# Side-chain preferences of a minibinder against a KTSC domain-containing protein

A tyrosine on a helix marks the site considered here, on a KTSC domain-containing protein from Bacteroidota. Around it lie nonpolar side chains, two proline-containing loops and several polar or charged residues.

Target sequence: MRVIDTIPHPSMSIQIFLWNNKYIVKFEAGPMEQHFKFPVEDIPSLEHLKNIINTDFIEKVRIRFNDMYQQLIDINFGKPTNS

Starting minibinder, 94 residues: SERRRRLFERRMNFFNFILERSLDRRAKRLGISRAEAERRYGRAMERARRRFERRLEQLADLDPARVAALMMEVLRSEGFEEAARINRAWLRTQ

Folding the sequences together gives this model.
Amino acid sequence: MRVIDTIPHPSMSIQIFLWNNKYIVKFEAGPMEQHFKFPVEDIPSLEHLKNIINTDFIEKVRIRFNDMYQQLIDINFGKPTNS
Amino acid sequence: SERRRRLFERRMNFFNFILERSLDRRAKRLGISRAEAERRYGRAMERARRRFERRLEQLADLDPARVAALMMEVLRSEGFEEAARINRAWLRTQ
Repeated sequence: MRVIDTIPHPSMSIQIFLWNNKYIVKFEAGPMEQHFKFPVEDIPSLEHLKNIINTDFIEKVRIRFNDMYQQLIDINFGKPTNS
Repeated sequence: SERRRRLFERRMNFFNFILERSLDRRAKRLGISRAEAERRYGRAMERARRRFERRLEQLADLDPARVAALMMEVLRSEGFEEAARINRAWLRTQ
């Protein structure tokens, strides 16, 4: 798996990989990740992919991380409650 | 080094995520738009971000536990008490 590009963002790490004939776009925020896979044959160019991963797409990913983080909070990040 | 730069960026990204989530939650609780919440609290968020960045730059090894403690300290000092409280459990995993 090879990182071929990144997309700068203040709240998330956004990396693009090329693996098994797919573009993989990985979003990371702390203990959470979201991945989106696009067959290379469906994407004319890396530039086109980066146009698809636009401001609206990214904002929706950020908002979904809020719910994922709440889910971790609700289970105390897997730790027993013993303070 | 390049490793340090990447770690630094990841720590800044997560801190920024925490601030953005806090703003979303405040907007929901107060029944105001995200834009209005940014107008009310954006300066405090920027101060918190700058303070965290300055303190993070001073850490030699970006140790996870020290970074988590720093996040909690800055959040509390800049008035983001709920965010600081919530992340206490995360700190204990570091």

The binder initially meets this tyrosine, target Tyr69, through helices 1 and 4. Each candidate introduces substitutions into the template, meaning the best design so far. All structures and binding effects are predicted by computation, and none is measured experimentally.

## 1. F14T/I86F

Built from the starting template, F14T/I86F is predicted to be the weaker binder. Binder Phe14 rests against target Ala29, Gly30, Pro31 and Tyr69, whereas the smaller threonine holds no lasting contact. Binder position 86 trades target Ile73 for Tyr69. Losing the ring at 14 is a plausible cause, although the substitutions are not separated. The template stays.

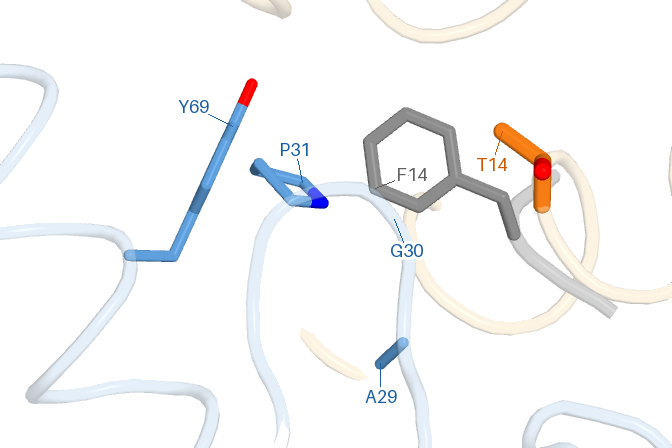
F14T, with the old side chain in gray, the new in orange, and target Ala29, Gly30, Pro31 and Tyr69 in blue. Here and below, any dashes link polar atoms that lie close in one sampled model; the description keeps to bonds found in a majority of the models.

## 2. N13M/D24S

If N13M/D24S is made, binding is expected to be poorer. Methionine broadens contact along the target loop from Pro10 to Ser13. Serine, short and uncharged, loses both the salt bridge from binder Asp24 to target Arg62 and the hydrogen bond to target Asn66. That loss probably outweighs the added packing, and neither substitution is kept.

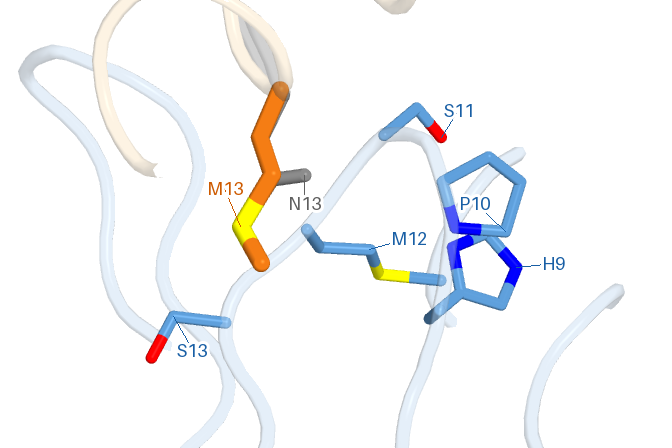
N13M beside target residues His9 to Ser13.

## 3. N16T/R21Y/N87E

The binder bearing N16T/R21Y/N87E is modelled to engage the target about as tightly as the template does. Threonine preserves the hydrogen bond to the backbone of target Pro10. Tyrosine keeps arginine's contacts and adds target Ile73, while glutamate gives up a hydrogen bond to target Tyr69. Gain and loss may cancel, and the template is unchanged.

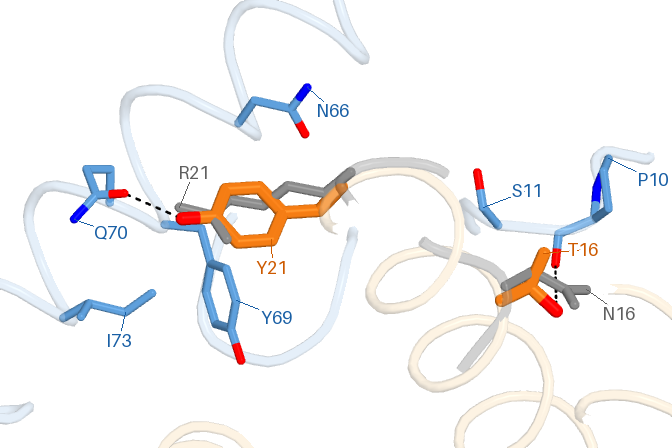
R21Y and N16T with target Pro10, Ser11, Asn66, Tyr69, Gln70 and Ile73.

## 4. W90A/T93A

In a word, the prediction for W90A/T93A is better. Binder Trp90 and Thr93 lie against target Phe77 and Lys79, respectively. Both alanines reach target Pro31, and binder Ala90 retains the Phe77 contact. Smaller side chains may let helix 4 settle nearer the target loop, since binder Gln94 also gains target Gly30. This candidate becomes the template.

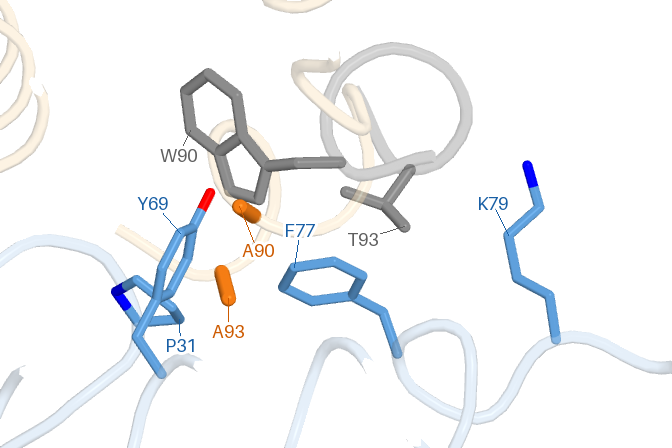
W90A and T93A with target Pro31, Tyr69, Phe77 and Lys79.

## 5. R29E/E78A/N87F

In silico, R29E/E78A/N87F should lower affinity sharply. Binder positions 29 and 78 have no persistent target partner before or after. Phenylalanine at 87 loses asparagine's contact with target Phe77, and binder Ala90 loses that partner too. Helix 4 may accommodate the ring poorly, but the contacts do not fully explain so large a decline. The candidate is discarded.

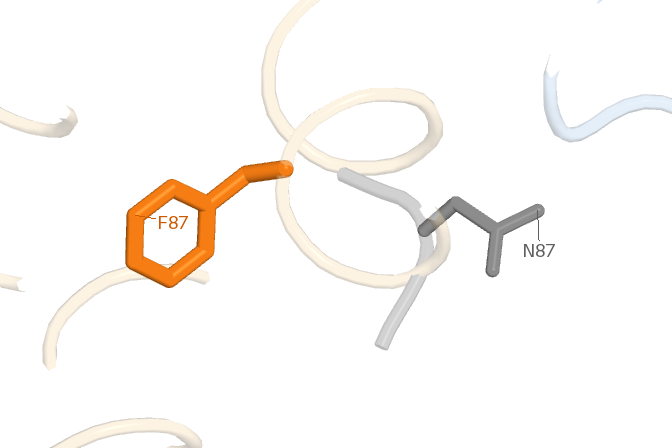
N87F, with the old binder laid onto the new pose and no target residue near enough to draw.

## 6. F14T/N87T

Relative to the template, the F14T/N87T variant is predicted to be a much weaker binder. Binder Thr14 only grazes target Gly30, where phenylalanine covers Gly30, Pro31 and Tyr69. Binder Thr87 loses target Phe77. A second setback involving F14T suggests that spanning the target's loop and helix takes a broad side chain. Neither substitution is retained.

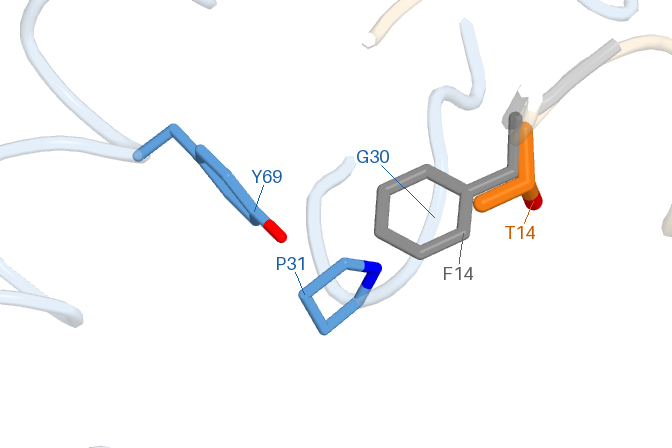
F14T with target Gly30, Pro31 and Tyr69.

## 7. N13R/E53A/N87H

With N13R/E53A/N87H, binding is expected to be comparable to the template's. The long arginine lies along target Pro10 to Ser13, where asparagine meets only Ser11. Histidine exchanges target Phe77 for packing and a hydrogen bond with Tyr69, and binder position 53 stays outside the interface. Binder Ala90 and Ala93 both lose target Pro31, perhaps offsetting the gains. The template stands.

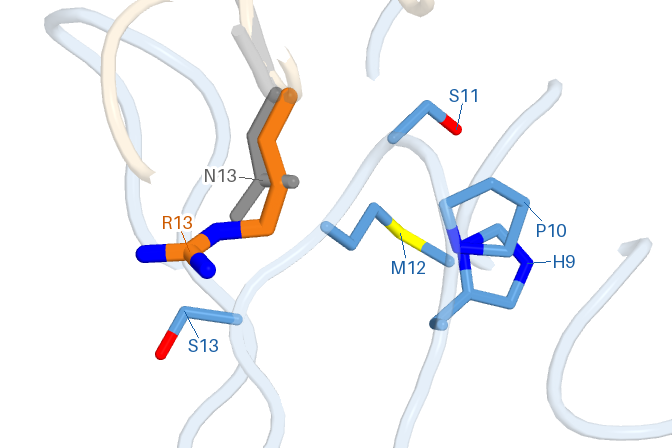
N13R beside target residues His9 to Ser13.

## 8. N13R/R21F/I86D

The binder bearing N13R/R21F/I86D is computed to hold the target more tightly than the template does. Binder Arg13 again follows target Pro10 to Ser13. Phenylalanine at 21 forfeits arginine's hydrogen bond to target Gln70 but lies across Asn66, Tyr69, Gln70 and Ile73. Binder Asp86 also meets target Ile73, where the template's isoleucine has no stable contact.

A flat, nonpolar ring plausibly suits this helical face, though the credit cannot be assigned to one substitution. All three are carried forward.

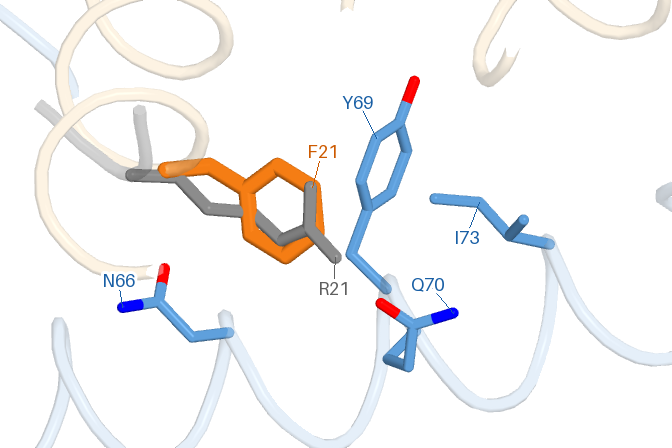
R21F with target Asn66, Tyr69, Gln70 and Ile73.

## 9. F14N/F21I/D24I

The computed verdict on F14N/F21I/D24I is far worse. Binder Asn14 merely brushes target Gly30, and binder Ile21 falls short of target Gln70 and Ile73. Isoleucine at 24 touches target Asn66 but can form neither aspartate's hydrogen bond nor its salt bridge. Binder Glu20 now pairs with target Arg62, apparently too little compensation. The template is retained.

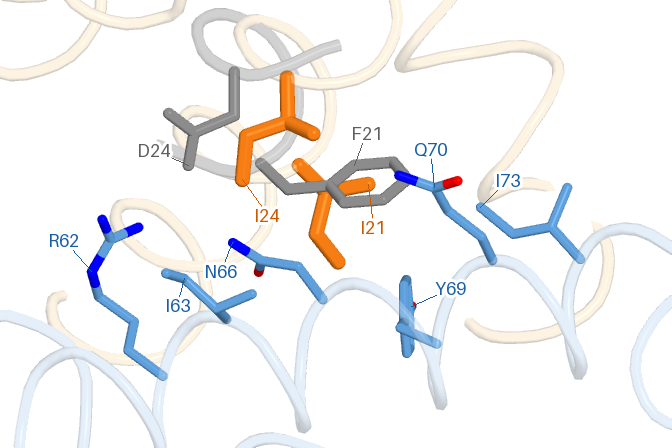
F21I and D24I with target Arg62, Ile63, Asn66, Tyr69, Gln70 and Ile73.

## 10. M12I/E53A/E81G

In silico, M12I/E53A/E81G should leave affinity essentially unaltered. Either side chain at binder position 12 only skims target Pro10, and positions 53 and 81 make no sustained contact. Binder Asp86 loses target Ile73 without evident cost, suggesting that this contact is minor. The substitutions are not adopted.

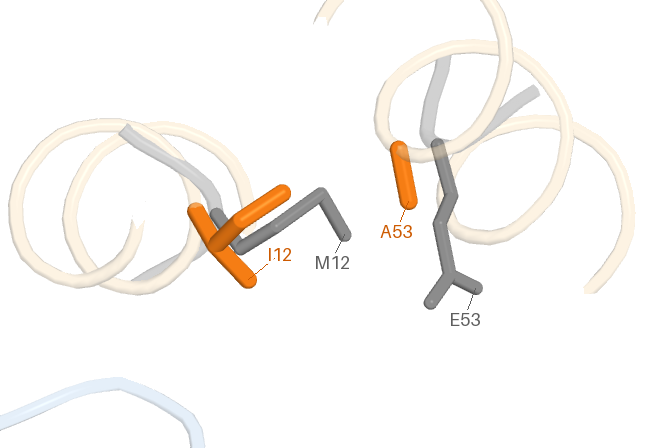
M12I and E53A, with no target residue close enough to draw.

## 11. R11D/D61S/N87H

Built from the template, R11D/D61S/N87H is predicted to be the stronger binder. Binder positions 11 and 61 have no regular target partner, and histidine reduces asparagine's hydrogen bond and packing with target Tyr69 to a glancing touch. These local contacts do not explain the gain.

The effect may be indirect, since binder Phe14, Ala89 and Ala90 gain target Ala29, Ile73 and Tyr69, respectively. N87H also occurs in the neutral candidate 7, so it does not guarantee improvement. All three substitutions enter the template.

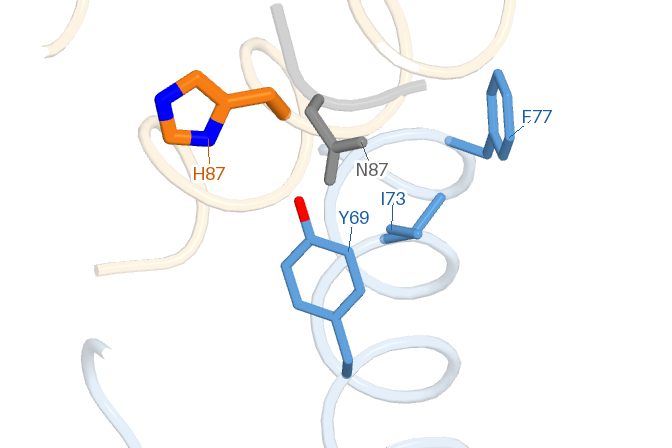
N87H with target Tyr69, Ile73 and Phe77.

## 12. E20D/F21N

If E20D/F21N is made, poorer binding is expected. Aspartate gains a hydrogen bond to target Ser11, and asparagine gains one to target Asn66. However, binder position 21 loses target Gln70 and Ile73, and binder Phe14 parts from target Tyr69. The new polar bonds seem not to repay the lost aromatic packing, and the template stays.

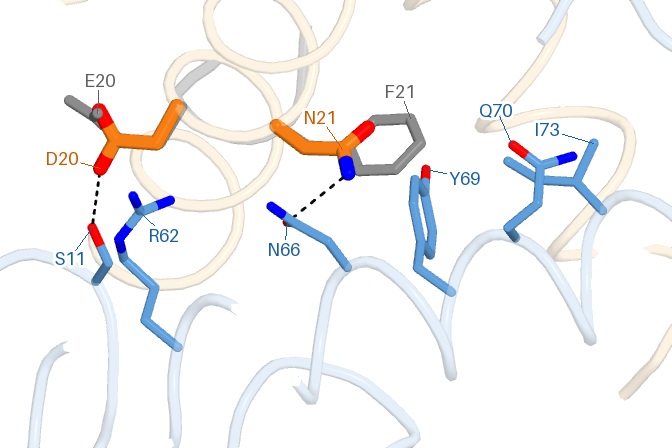
F21N and E20D with target Ser11, Arg62, Asn66, Tyr69, Gln70 and Ile73.

## 13. M72E/E81G

The binder carrying M72E/E81G is modelled to engage the target about as firmly as the template. Neither position contacts the target consistently, before or after. Binder Ala90 gains target Leu72 and Ile73 while binder Ala93 loses Leu72, which looks like a redistribution of packing along helix 4. The candidate is set aside.

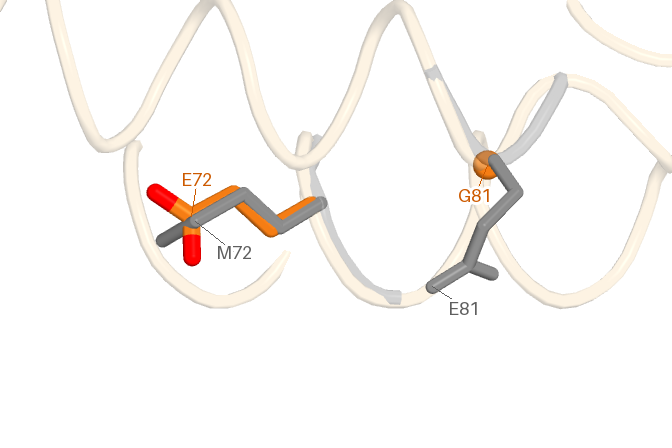
M72E and E81G, with no target residue within drawing distance.

## 14. E9Q/Q58G/A89R

In a word, the prediction for E9Q/Q58G/A89R is neutral. Binder positions 9 and 58 remain outside the interface. Arginine at 89 keeps alanine's contact with target Ile73 and adds a hydrogen bond to its backbone, but loses target Asn76. The exchange appears roughly even, and the template is unchanged.

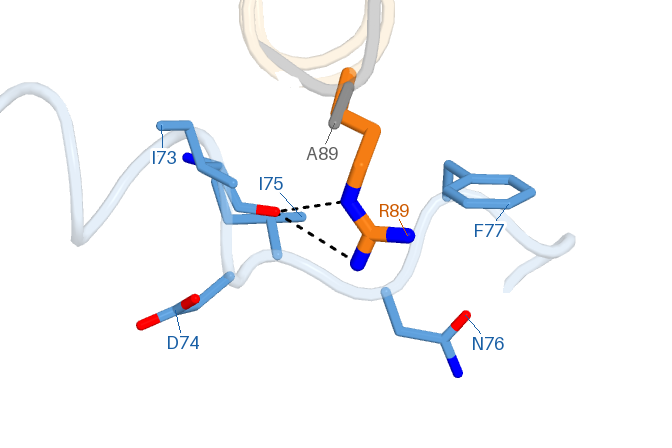
A89R beside target residues Ile73 to Phe77.

## 15. I18T/F21Y

In silico, I18T/F21Y should reduce affinity greatly. Threonine meets target Tyr69 more fully than isoleucine does, while tyrosine keeps most of phenylalanine's packing and hydrogen-bonds to target Gln70. Neither change explains the decline directly.

Elsewhere, binder Ala89, Ala90 and Ala93 lose target Ile73, Tyr69 and Leu72, respectively. Because tyrosine at 21 appears in the neutral candidate 3, suspicion falls partly on I18T, although that earlier comparison is against arginine in a different template. Both substitutions are dropped.

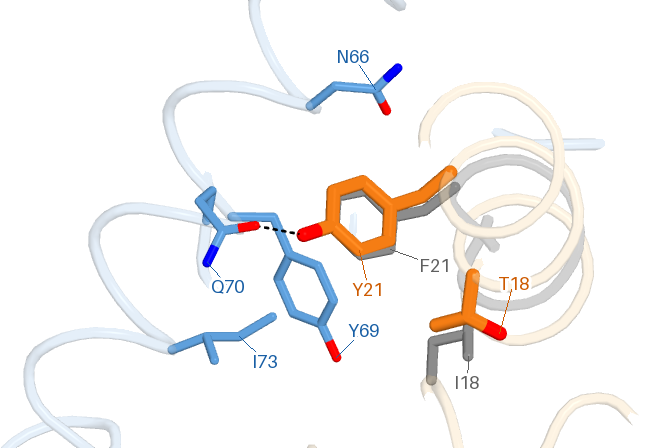
F21Y and I18T with target Asn66, Tyr69, Gln70 and Ile73.

## 16. R13Q/D86I/A90W

The R13Q/D86I/A90W variant is predicted to bind far more weakly than the template. Glutamine hydrogen-bonds to the backbone of target His9 and Met12 but loses Ser13, and binder position 86 still meets target Ile73. Tryptophan contacts target Pro31 and Phe77 in place of Tyr69, while binder Phe14, Phe21 and Ala89 each lose a partner. Bulk at 90 may disturb the fit, consistent with candidate 4. The template stands.

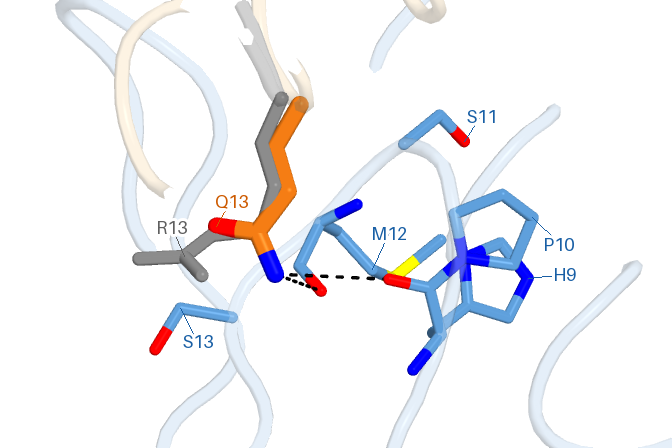
R13Q beside target residues His9 to Ser13.

## 17. F14L/F21I/R92K

With F14L/F21I/R92K, binding is expected to be much poorer. Leucine keeps only a faint contact with target Gly30, and isoleucine again misses target Gln70 and Ile73. Binder position 92 no longer holds a positive charge near target Lys79, but any benefit is hidden. Both ring replacements are hydrophobic, so size and flat shape probably matter as well. Nothing is carried forward.

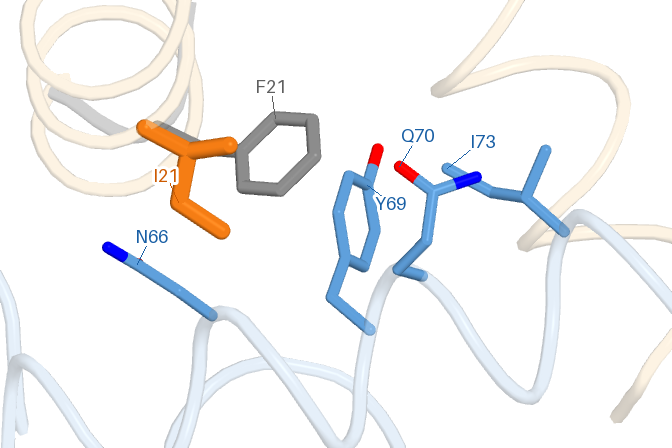
F21I with target Asn66, Tyr69, Gln70 and Ile73.

## 18. F17M/E20M/D86Y

The computed outcome of F17M/E20M/D86Y is, in short, far worse. Binder Phe17 sits among target Ala29, Met32, Phe65 and Tyr69, of which methionine retains only Tyr69. Binder position 20 remains marginal, and position 86 keeps target Ile73. The likeliest cause is that a slender, flexible chain cannot cover this nonpolar patch as a ring does. The template is retained.

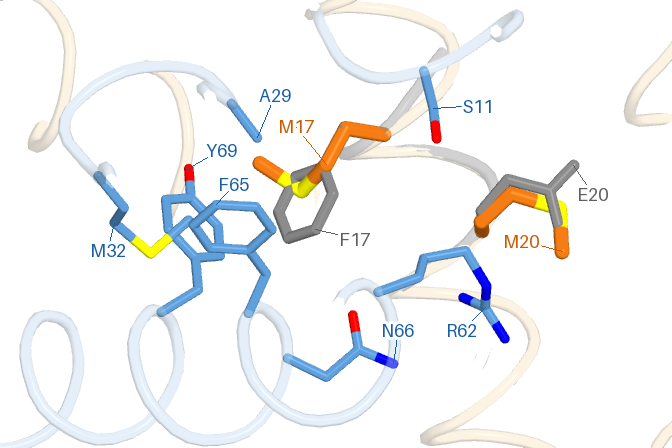
F17M and E20M with target Ser11, Ala29, Met32, Arg62, Phe65, Asn66 and Tyr69.

## The final design and what the target favors

Candidate 11 is the best design overall and is predicted to bind far better than the start. It carries R11D/N13R/R21F/D61S/I86D/N87H/W90A/T93A.

Final sequence: SERRRRLFERDMRFFNFILEFSLDRRAKRLGISRAEAERRYGRAMERARRRFERRLEQLASLDPARVAALMMEVLRSEGFEEAARDHRAALRAQ

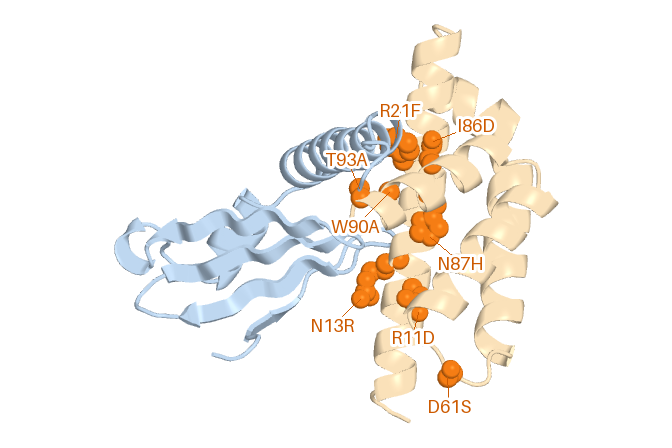
The final complex, with the target in pale blue, the binder in pale orange and side chains that differ from the start as orange spheres.

Because every candidate combines substitutions, preferences at single positions remain inferences. The predictions chiefly favor three phenylalanines on binder helix 1, all meeting target Tyr69. Binder Phe14 extends to target Ala29 through Pro31, binder Phe17 to target Met32 and Phe65, and binder Phe21 along the target helix to Ile73.

Around this core, they favor aspartate at binder position 24, paired with target Arg62 and Asn66, and accommodate arginine at 13 along target Pro10 to Ser13. On binder helix 4, they favor small side chains at 90 and 93, where alanines lie against target Tyr69, Leu72 and Ile75.

The predictions disfavor smaller or aliphatic replacements for the three rings, removal of the negative charge at binder position 24, and renewed bulk at 90. An extra hydrogen bond is not expected to rescue a design that gives up aromatic packing around target Tyr69.